A tyrosine on a helix, flanked by acidic residues and leucines, marks the site where this nanobody is modelled against its target, a response regulator transcription factor from Brachymonas. Every verdict on binding here comes from a computed assessment of the interface, and the structures too are predicted rather than measured.

Target: MPGVLEIIVVEDHRLLRDELVDYLSSPDWHVRGVSSGRELDVAMTETPADVLVLDLNLPQEDGISIARRIRKAFPEIGIVMLTARGDQADRALGYGSGADVYLTKPTHVGELESVLFNLSCRIRPRDDVQLMLSEHLLRLTHADGRSASLTNSEYRVLRLLVGTPGQELGYAPLCELLYPDDDAVSQSRQRLAVLMTRLRQKMQEEMGVEQCVKSVRGQGYRLTVPIRLVP

Starting nanobody: QVQLVESGGGLVQAGGSLRLSCAASGFTRDIIQWRWYRQAPGKEREWVAAIRLIDDLTYYADSVKGRFTISRDNAKNTVYLQMNSLKPEDTAVYYCNVISGEYIKSLRKYWGQGTQVTVSA

Backbone model:
């Protein structure tokens, strides 16, 4: 199904596996849980995953071995490894595990979710620039002809993110650039949060683009879709 | 100790509106996602809407998009489901569901008792 990301979580503890699968599941993400590399192989045959979340320490086959054979069989798959410590991550890198991201336990669920969002953008690259931001028309146009008129604030926040390397800005820079006259940081943060909510809604409703910006681990916001500037 | 109490259900004519509330109490760990499910007579429970507290993103089942809105009030530890343009097929018991915890190994899921919504033709 176009637009639905297939995710498999490999976790041997049943209750933890079930809760994580339930938490991550959404209309955009179809999440399955398996308990072993063997179950993973069966699940991949039934429906290949786009992203794998893999515990490094599994009871029968370690996560490095699983990641290597999966990367070889599915070169485009995203692989997130969960490790107990940084030195385990260093060893996994030394073995050439093929993983894209390593997360140290205990893993915060928000951090995992953010990594999955970032991987989904890279694994499903938006073919060519699909969105064009017009500077003088205050308009966002999709390559398929859909368009949305932007308020000045909506244009400014998109323009700032597009113009920044990595397309990510912290709360403080965004607030300073968007709301320089606000007396309190909490007021600026509130206004920014409202702006981002409205922008997401407009993009979804008028352009069919869901979650066009996301929070980054309580630090700021990042674009999740490519946008090109046009006159 | 942990309680989820739904309210706001009732009988309404087609095209009408209702607002459901779910108040949470007794949680010692952060709530990270609020969800609404519903179960019509003779059918399996189905997901309706969710709000994730990490980024306040909201999600809706296709059958309710544009008609239902999920929102929350952190000060009251309460989630709401605003249901507009109600149809007879929206008739169901509506359940509040919560995921709490901060780390993968500590996630827990809780269910409310449910509140009846009946939409007459």
């Amino acid at each position: 199904m176009p637009g639905v990301l297939e995710i498999i979580v490999v976790e041997d503890h049943r209750l933890l596996r079930d809760e994580l699968v339930d938490y991550l599941s959404s209309p955009d993400w179809h999440v399955r849980g398996v308990s072993s590399g063997r179950e993973l192989d069966v699940a991949m045959t039934e429906t290949p995953a786009d992203v794998l979340v893999l515990d490094l320490n599994l009871p029968q086959e370690d996560g490095i071995s699983i990641a290597r054979r999966i990367r070889k069989a599915f070169p485009e798959i995203g692989i997130v490894m969960l490790t107990a410590r940084g030195d385990q991550a260093d060893r996994a890198l030394g073995y050439g595990s093929g993983a894209d991201v390593y997360l140290t336990k205990p893993t915060h669920v928000g951090e995992l979710e953010s990594v999955l969002f970032n991987l989904s953008c890279r694994i499903r690259p938006r073919d060519d620039v699909q969105l064009m931001l017009s500077e003088h028309l205050l308009r966002l146009t999709h390559a398929d002809g859909r368009s949305a008129s932007l308020t000045n604030s909506e244009y400014r926040v998109l323009r700032l993110l597009v113009g920044t390397p990595g397309q990510e800005l912290g709360y403080a820079p965004l607030c300073e650039l968007l709301y320089p006259d606000d007396d309190a940081v909490s007021q600026s943060r509130q206004r920014l949060a409202v702006l981002m909510t409205r922008l997401r809604q407009k993009m979804q409703e008028e352009m069919g683009v869901e979650q066009c910006v996301k929070s980054v681990r309580g630090q700021g916001y990042r674009l999740t879709v490519p946008i090109r500037l046009v006159p | 100790q942990v309680q989820l109490v739904e309210s706001g259900g009732g009988l309404v004519q087609a095209g009408g509106s209702l607002r459901l509330s779910c108040a949470a109490s007794g949680f010692t760990r952060d709530i990270i996602q609020w969800r609404w499910y519903r179960q019509a007579p003779g059918k399996e429970r189905e997901w309706v809407a969710a709000i994730r507290l990490i980024d306040d993103l909201t999600y809706y089942a296709d059958s309710v998009k544009g008609r239902f809105t999920i929102s929350r009030d952190n000060a009251k530890n309460t989630v709401y489901l605003q249901m507009n343009s109600l149809k007879p097929e929206d008739t169901a018991v509506y359940y509040c569901n919560v995921i709490s915890g901060e780390y993968i190994k500590s996630l827990r899921k809780y269910w409310g008792q449910g509140t009846q919504v009946t939409v007459s033709a």

Numbering is sequential along each chain, not by an antibody scheme. All substitutions are in the nanobody, and each candidate is made from and compared with the best design so far.

Q: Tyr59 in CDR2 rests against the target's loop residues Ser26 and Pro27. What does phenylalanine in place of Tyr59 do?

A: It is predicted to diminish binding. No reliable pose emerges, so contacts cannot explain why, though the missing hydroxyl may matter.

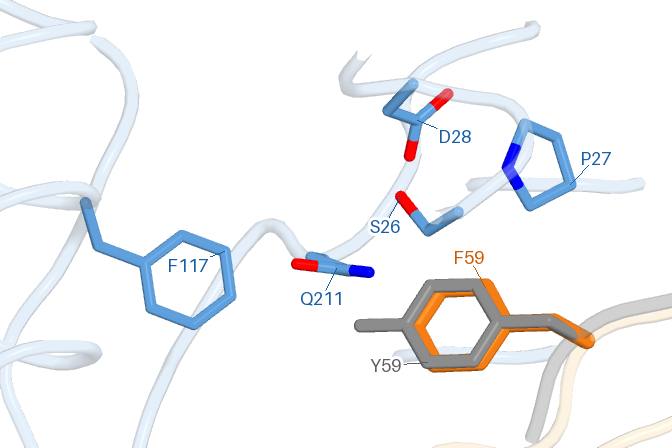
Phenylalanine in place of Tyr59 is overlaid near target Ser26 and Pro27, with the old side chain gray, the new orange and target residues blue. In every panel, a dashed line is a polar contact in that particular model; a bond that most other predictions lack is treated as absent in the text.

Q: Ile32 in CDR1 touches the target's helical tyrosine, Tyr23. How does leucine in place of Ile32 fare?

A: This candidate is predicted to boost binding greatly and becomes the best design so far. Leu32 reaches target Val109 as well as Tyr23, probably fitting that hydrophobic patch better. Elsewhere, binder Leu107 trades target Glu19 for Tyr23, binder Arg35 loses a hydrogen bond, and the like-charged Lys105 residues of the two chains separate.

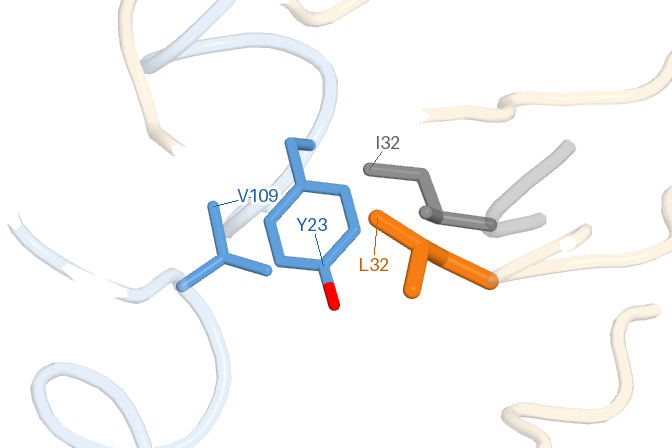
Leucine in place of Ile32 appears with target Tyr23 and Val109.

Q: Arg52 in CDR2 hydrogen-bonds to the target backbone from Tyr23 to Ser25 and forms a salt bridge with Glu113. What about tryptophan in place of Arg52?

A: The substitution is predicted to be damaging. The nanobody sits differently, with Trp52 against target Arg156, Leu160 and Leu177. A bulky neutral ring presumably cannot replace arginine's polar contacts.

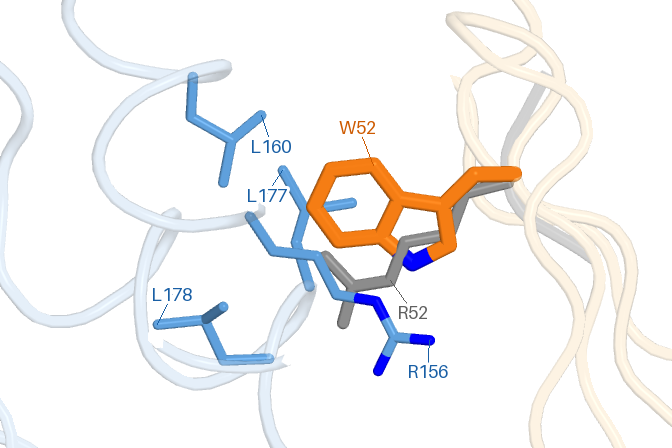
Tryptophan in place of Arg52 is shown with target Arg156, Leu160 and Leu177.

Q: Ile54 in CDR2 grazes target Gly110, Glu113 and Arg222, while Tyr59 lies against Ser26 and Pro27. What follows from threonine in place of Ile54 plus arginine in place of Tyr59?

A: Together they are predicted to diminish binding. Thr54 hydrogen-bonds to target Glu113 and Arg59 keeps the loop contacts, but the pose shifts and binder Ile104 leaves target Leu16. Neither substitution can be blamed alone.

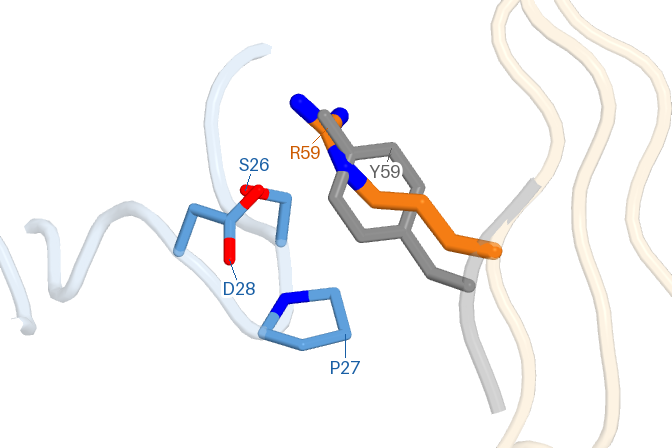
Arginine in place of Tyr59 is drawn with target Ser26, Pro27 and Asp28.

Q: Ile99 in CDR3 leans on target Tyr23. How does phenylalanine in place of Ile99 compare?

A: It is predicted to be advantageous and is carried forward with Leu32. Phe99 contacts target Asp22 and Tyr23, suggesting that the ring covers more of the helix. Binder Arg35 regains its hydrogen bond to Asp22's backbone, although binder Ile104 loses target Leu16.

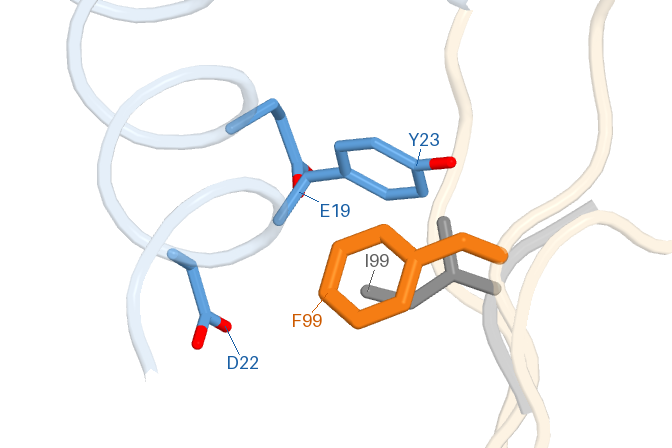
Phenylalanine in place of Ile99 appears with target Glu19, Asp22 and Tyr23.

Q: Asp30 in CDR1 makes no consistent contact with the target. What does proline in place of Asp30 do?

A: Predicted binding is essentially unchanged, and the substitution is not kept. Pro30 has no regular partner either, which may explain why. Binder Ile54 picks up target Ser114, and binder Lys105 target Leu16, without evident benefit.

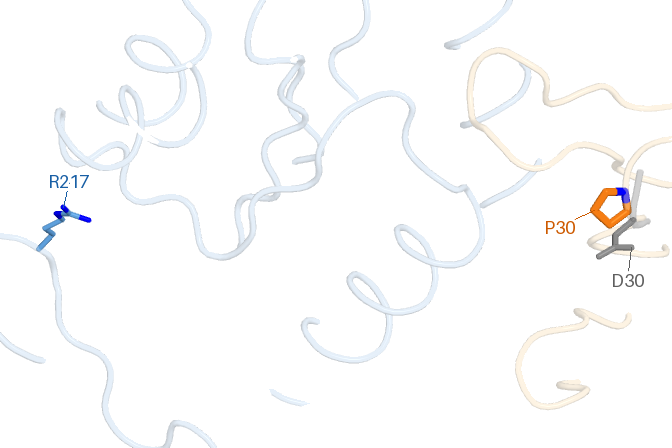
Proline in place of Asp30 is shown with target Arg217.

Q: Leu32 sits against target Tyr23 and Val109. What happens with valine in place of Leu32?

A: Valine is predicted to be tolerated, without gain, so leucine stays. Val32 touches both partners. Reaching Val109, which isoleucine does not do in the starting model, seems more important than size.

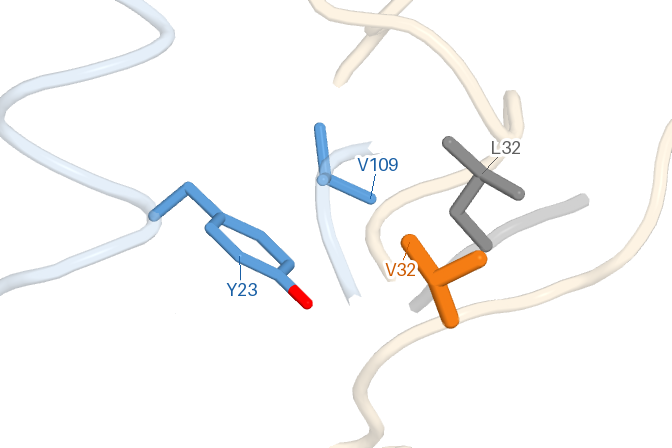
Valine in place of Leu32 is drawn with target Tyr23 and Val109.

Q: Arg35 in CDR1 holds target Asp22 through a salt bridge and a hydrogen bond to its backbone, and Tyr59 meets target Ser26 and Pro27. What about lysine in place of Arg35 with arginine in place of Tyr59?

A: The pair is predicted to be severely damaging. Lys35 bonds to the backbone of target Ser25 instead, and Arg59 only brushes Ser26. Loosening both attachments is the likely cause, but their shares cannot be separated.

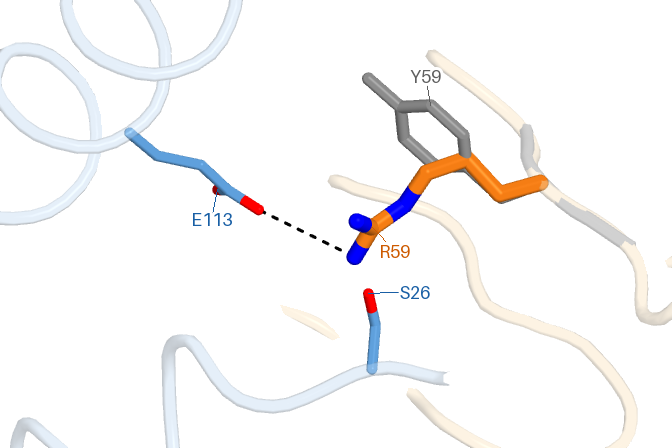
Arginine in place of Tyr59 appears with target Ser26 and Glu113.

Q: Gln33 in CDR1 hydrogen-bonds to target Tyr23's backbone, while Arg52 engages target Leu24's backbone and Glu113. How do arginine in place of Gln33 and threonine in place of Arg52 fare together?

A: They are predicted to diminish binding sharply. Arg33 keeps the Tyr23 bond and takes over the Glu113 salt bridge, but Thr52 disengages, the pose shifts and binder Tyr59 loses target Pro27. In this combination, relocating the charge apparently does not compensate.

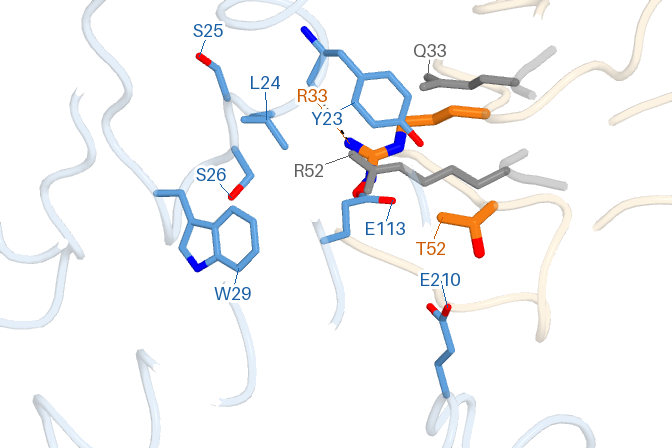
Arginine in place of Gln33 and threonine in place of Arg52 are shown with target Tyr23, Leu24 and Glu113.

Q: The binder's Lys105 in CDR3 skims target Leu16 and Pro106. What does glutamate in place of Lys105 do?

A: The charge reversal is predicted to be neutral and is not carried forward. Glu105 contacts target Pro106 and hydrogen-bonds to Thr107's backbone, while binder Ile104 gains target Val109. These added contacts leave the flat result unexplained.

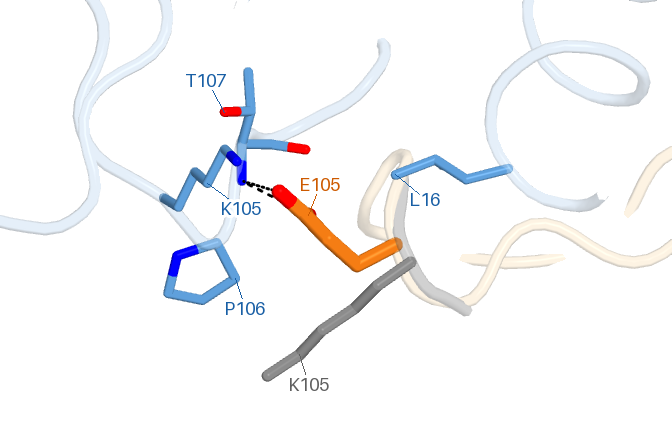
Glutamate in place of binder Lys105 is drawn with target Leu16, Lys105, Pro106 and Thr107.

Q: Tyr59 spans target Ser26 and Pro27. How does isoleucine in place of Tyr59 compare?

A: Diminished binding is predicted. Ile59 retains only Pro27. Given the phenylalanine result, this loop seems to favor tyrosine's ring and hydroxyl together.

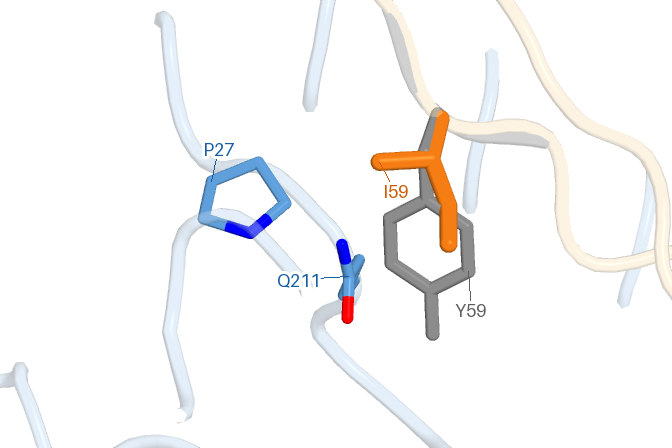
Isoleucine in place of Tyr59 appears with target Pro27 and Gln211.

Q: Arg52 links target Leu24's backbone with Glu113. What follows from asparagine in place of Arg52?

A: This is predicted to be highly damaging. The model settles on no dependable pose, but asparagine plausibly lacks both the reach and the charge to pair with Glu113.

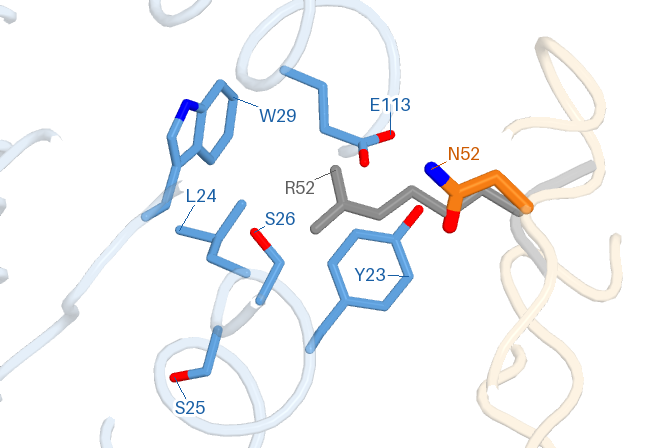
Asparagine in place of Arg52 is overlaid near target Leu24 and Glu113.

Q: Starting from those same contacts with target Leu24 and Glu113, what about phenylalanine in place of Arg52?

A: Phenylalanine is predicted to diminish binding greatly. Its placement is too uncertain to read contacts from, though a nonpolar ring can supply neither the salt bridge nor the hydrogen bond.

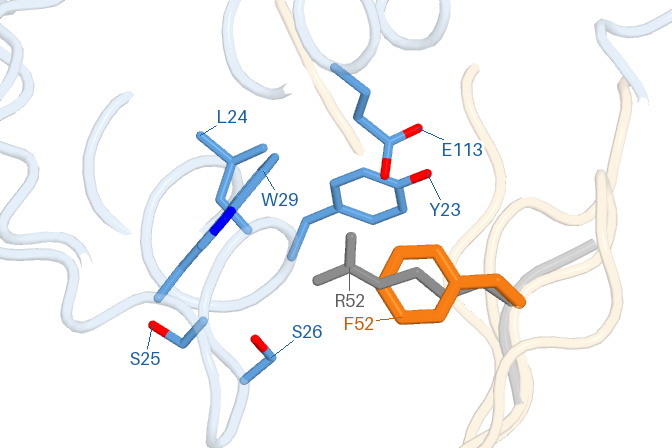
Phenylalanine in place of Arg52 is overlaid near target Leu24, Trp29 and Glu113.

Q: And how does lysine in place of Arg52, the partner of target Leu24 and Glu113, fare?

A: It is predicted to be tolerated, with no advantage, so arginine remains. Lys52 loses the backbone bond but keeps the salt bridge. Among the replacements at this position, only lysine holds level, suggesting that a long, positively charged side chain is what counts.

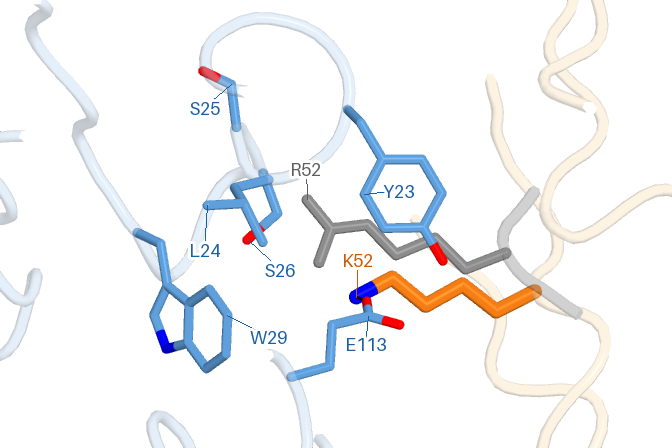
Lysine in place of Arg52 is shown with target Leu24 and Glu113.

Q: Neither Asp30 in CDR1 nor Asp56 in CDR2 has a lasting target contact. What happens with proline in place of Asp30 and asparagine in place of Asp56?

A: Binding is predicted to stay about the same, and neither is kept. Both new residues also lack steady partners, the probable reason.

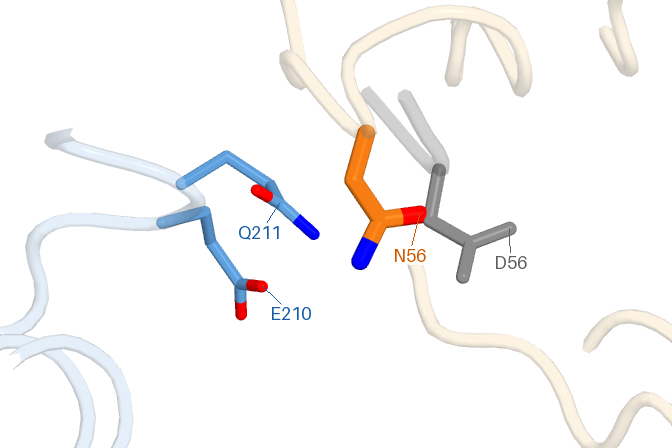
Asparagine in place of Asp56 is drawn with target Glu210 and Gln211.

Q: Asp55 in CDR2 and Ser106 in CDR3 likewise have no lasting target contact. What happens with leucine in place of Asp55 and aspartate in place of Ser106?

A: The combination is predicted to boost binding, and both are kept. Leu55 settles against target Glu113 and Phe117, while Asp106 stays unengaged. Binder Arg52 gains a hydrogen bond to target Ser26 and contact with Trp29, and binder Ile54 meets target Gly110. Leucine plausibly suits this acidic and aromatic neighborhood better than aspartate, but no candidate isolates its effect.

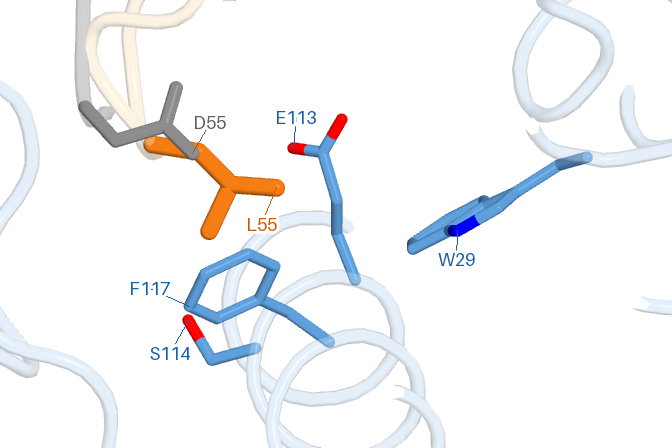
Leucine in place of Asp55 appears with target Trp29, Glu113 and Phe117.

The best design overall carries Leu32, Leu55, Phe99 and Asp106. It is predicted to bind far better than the start, with a confidently modelled interface.

Final nanobody: QVQLVESGGGLVQAGGSLRLSCAASGFTRDILQWRWYRQAPGKEREWVAAIRLILDLTYYADSVKGRFTISRDNAKNTVYLQMNSLKPEDTAVYYCNVFSGEYIKDLRKYWGQGTQVTVSA

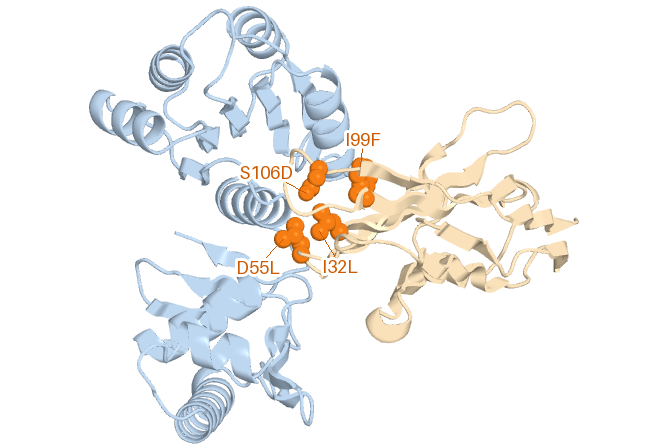
The whole final complex shows the target in pale blue, the binder in pale orange and the side chains that differ from the start as orange spheres.

The predictions favor a binder that surrounds target Tyr23 with hydrophobic side chains: leucine or valine at 32, which also reaches target Val109, and phenylalanine at 99. They favor arginine or lysine at 52 facing target Glu113, and tyrosine at 59 against the target's Ser26 and Pro27. Arginine at 35 beside target Asp22 and leucine at 55 beside target Phe117 also look suitable, on the evidence of paired substitutions only. Binder Glu102, Tyr103 and Ile104 line the target from Pro106 to Val109, though no candidate varies them.

The substitutions tried at binder positions 30, 56 and 105 make little predicted difference. What the predictions discourage is a neutral side chain at 52, whether small or aromatic, and giving up Tyr59, even for phenylalanine.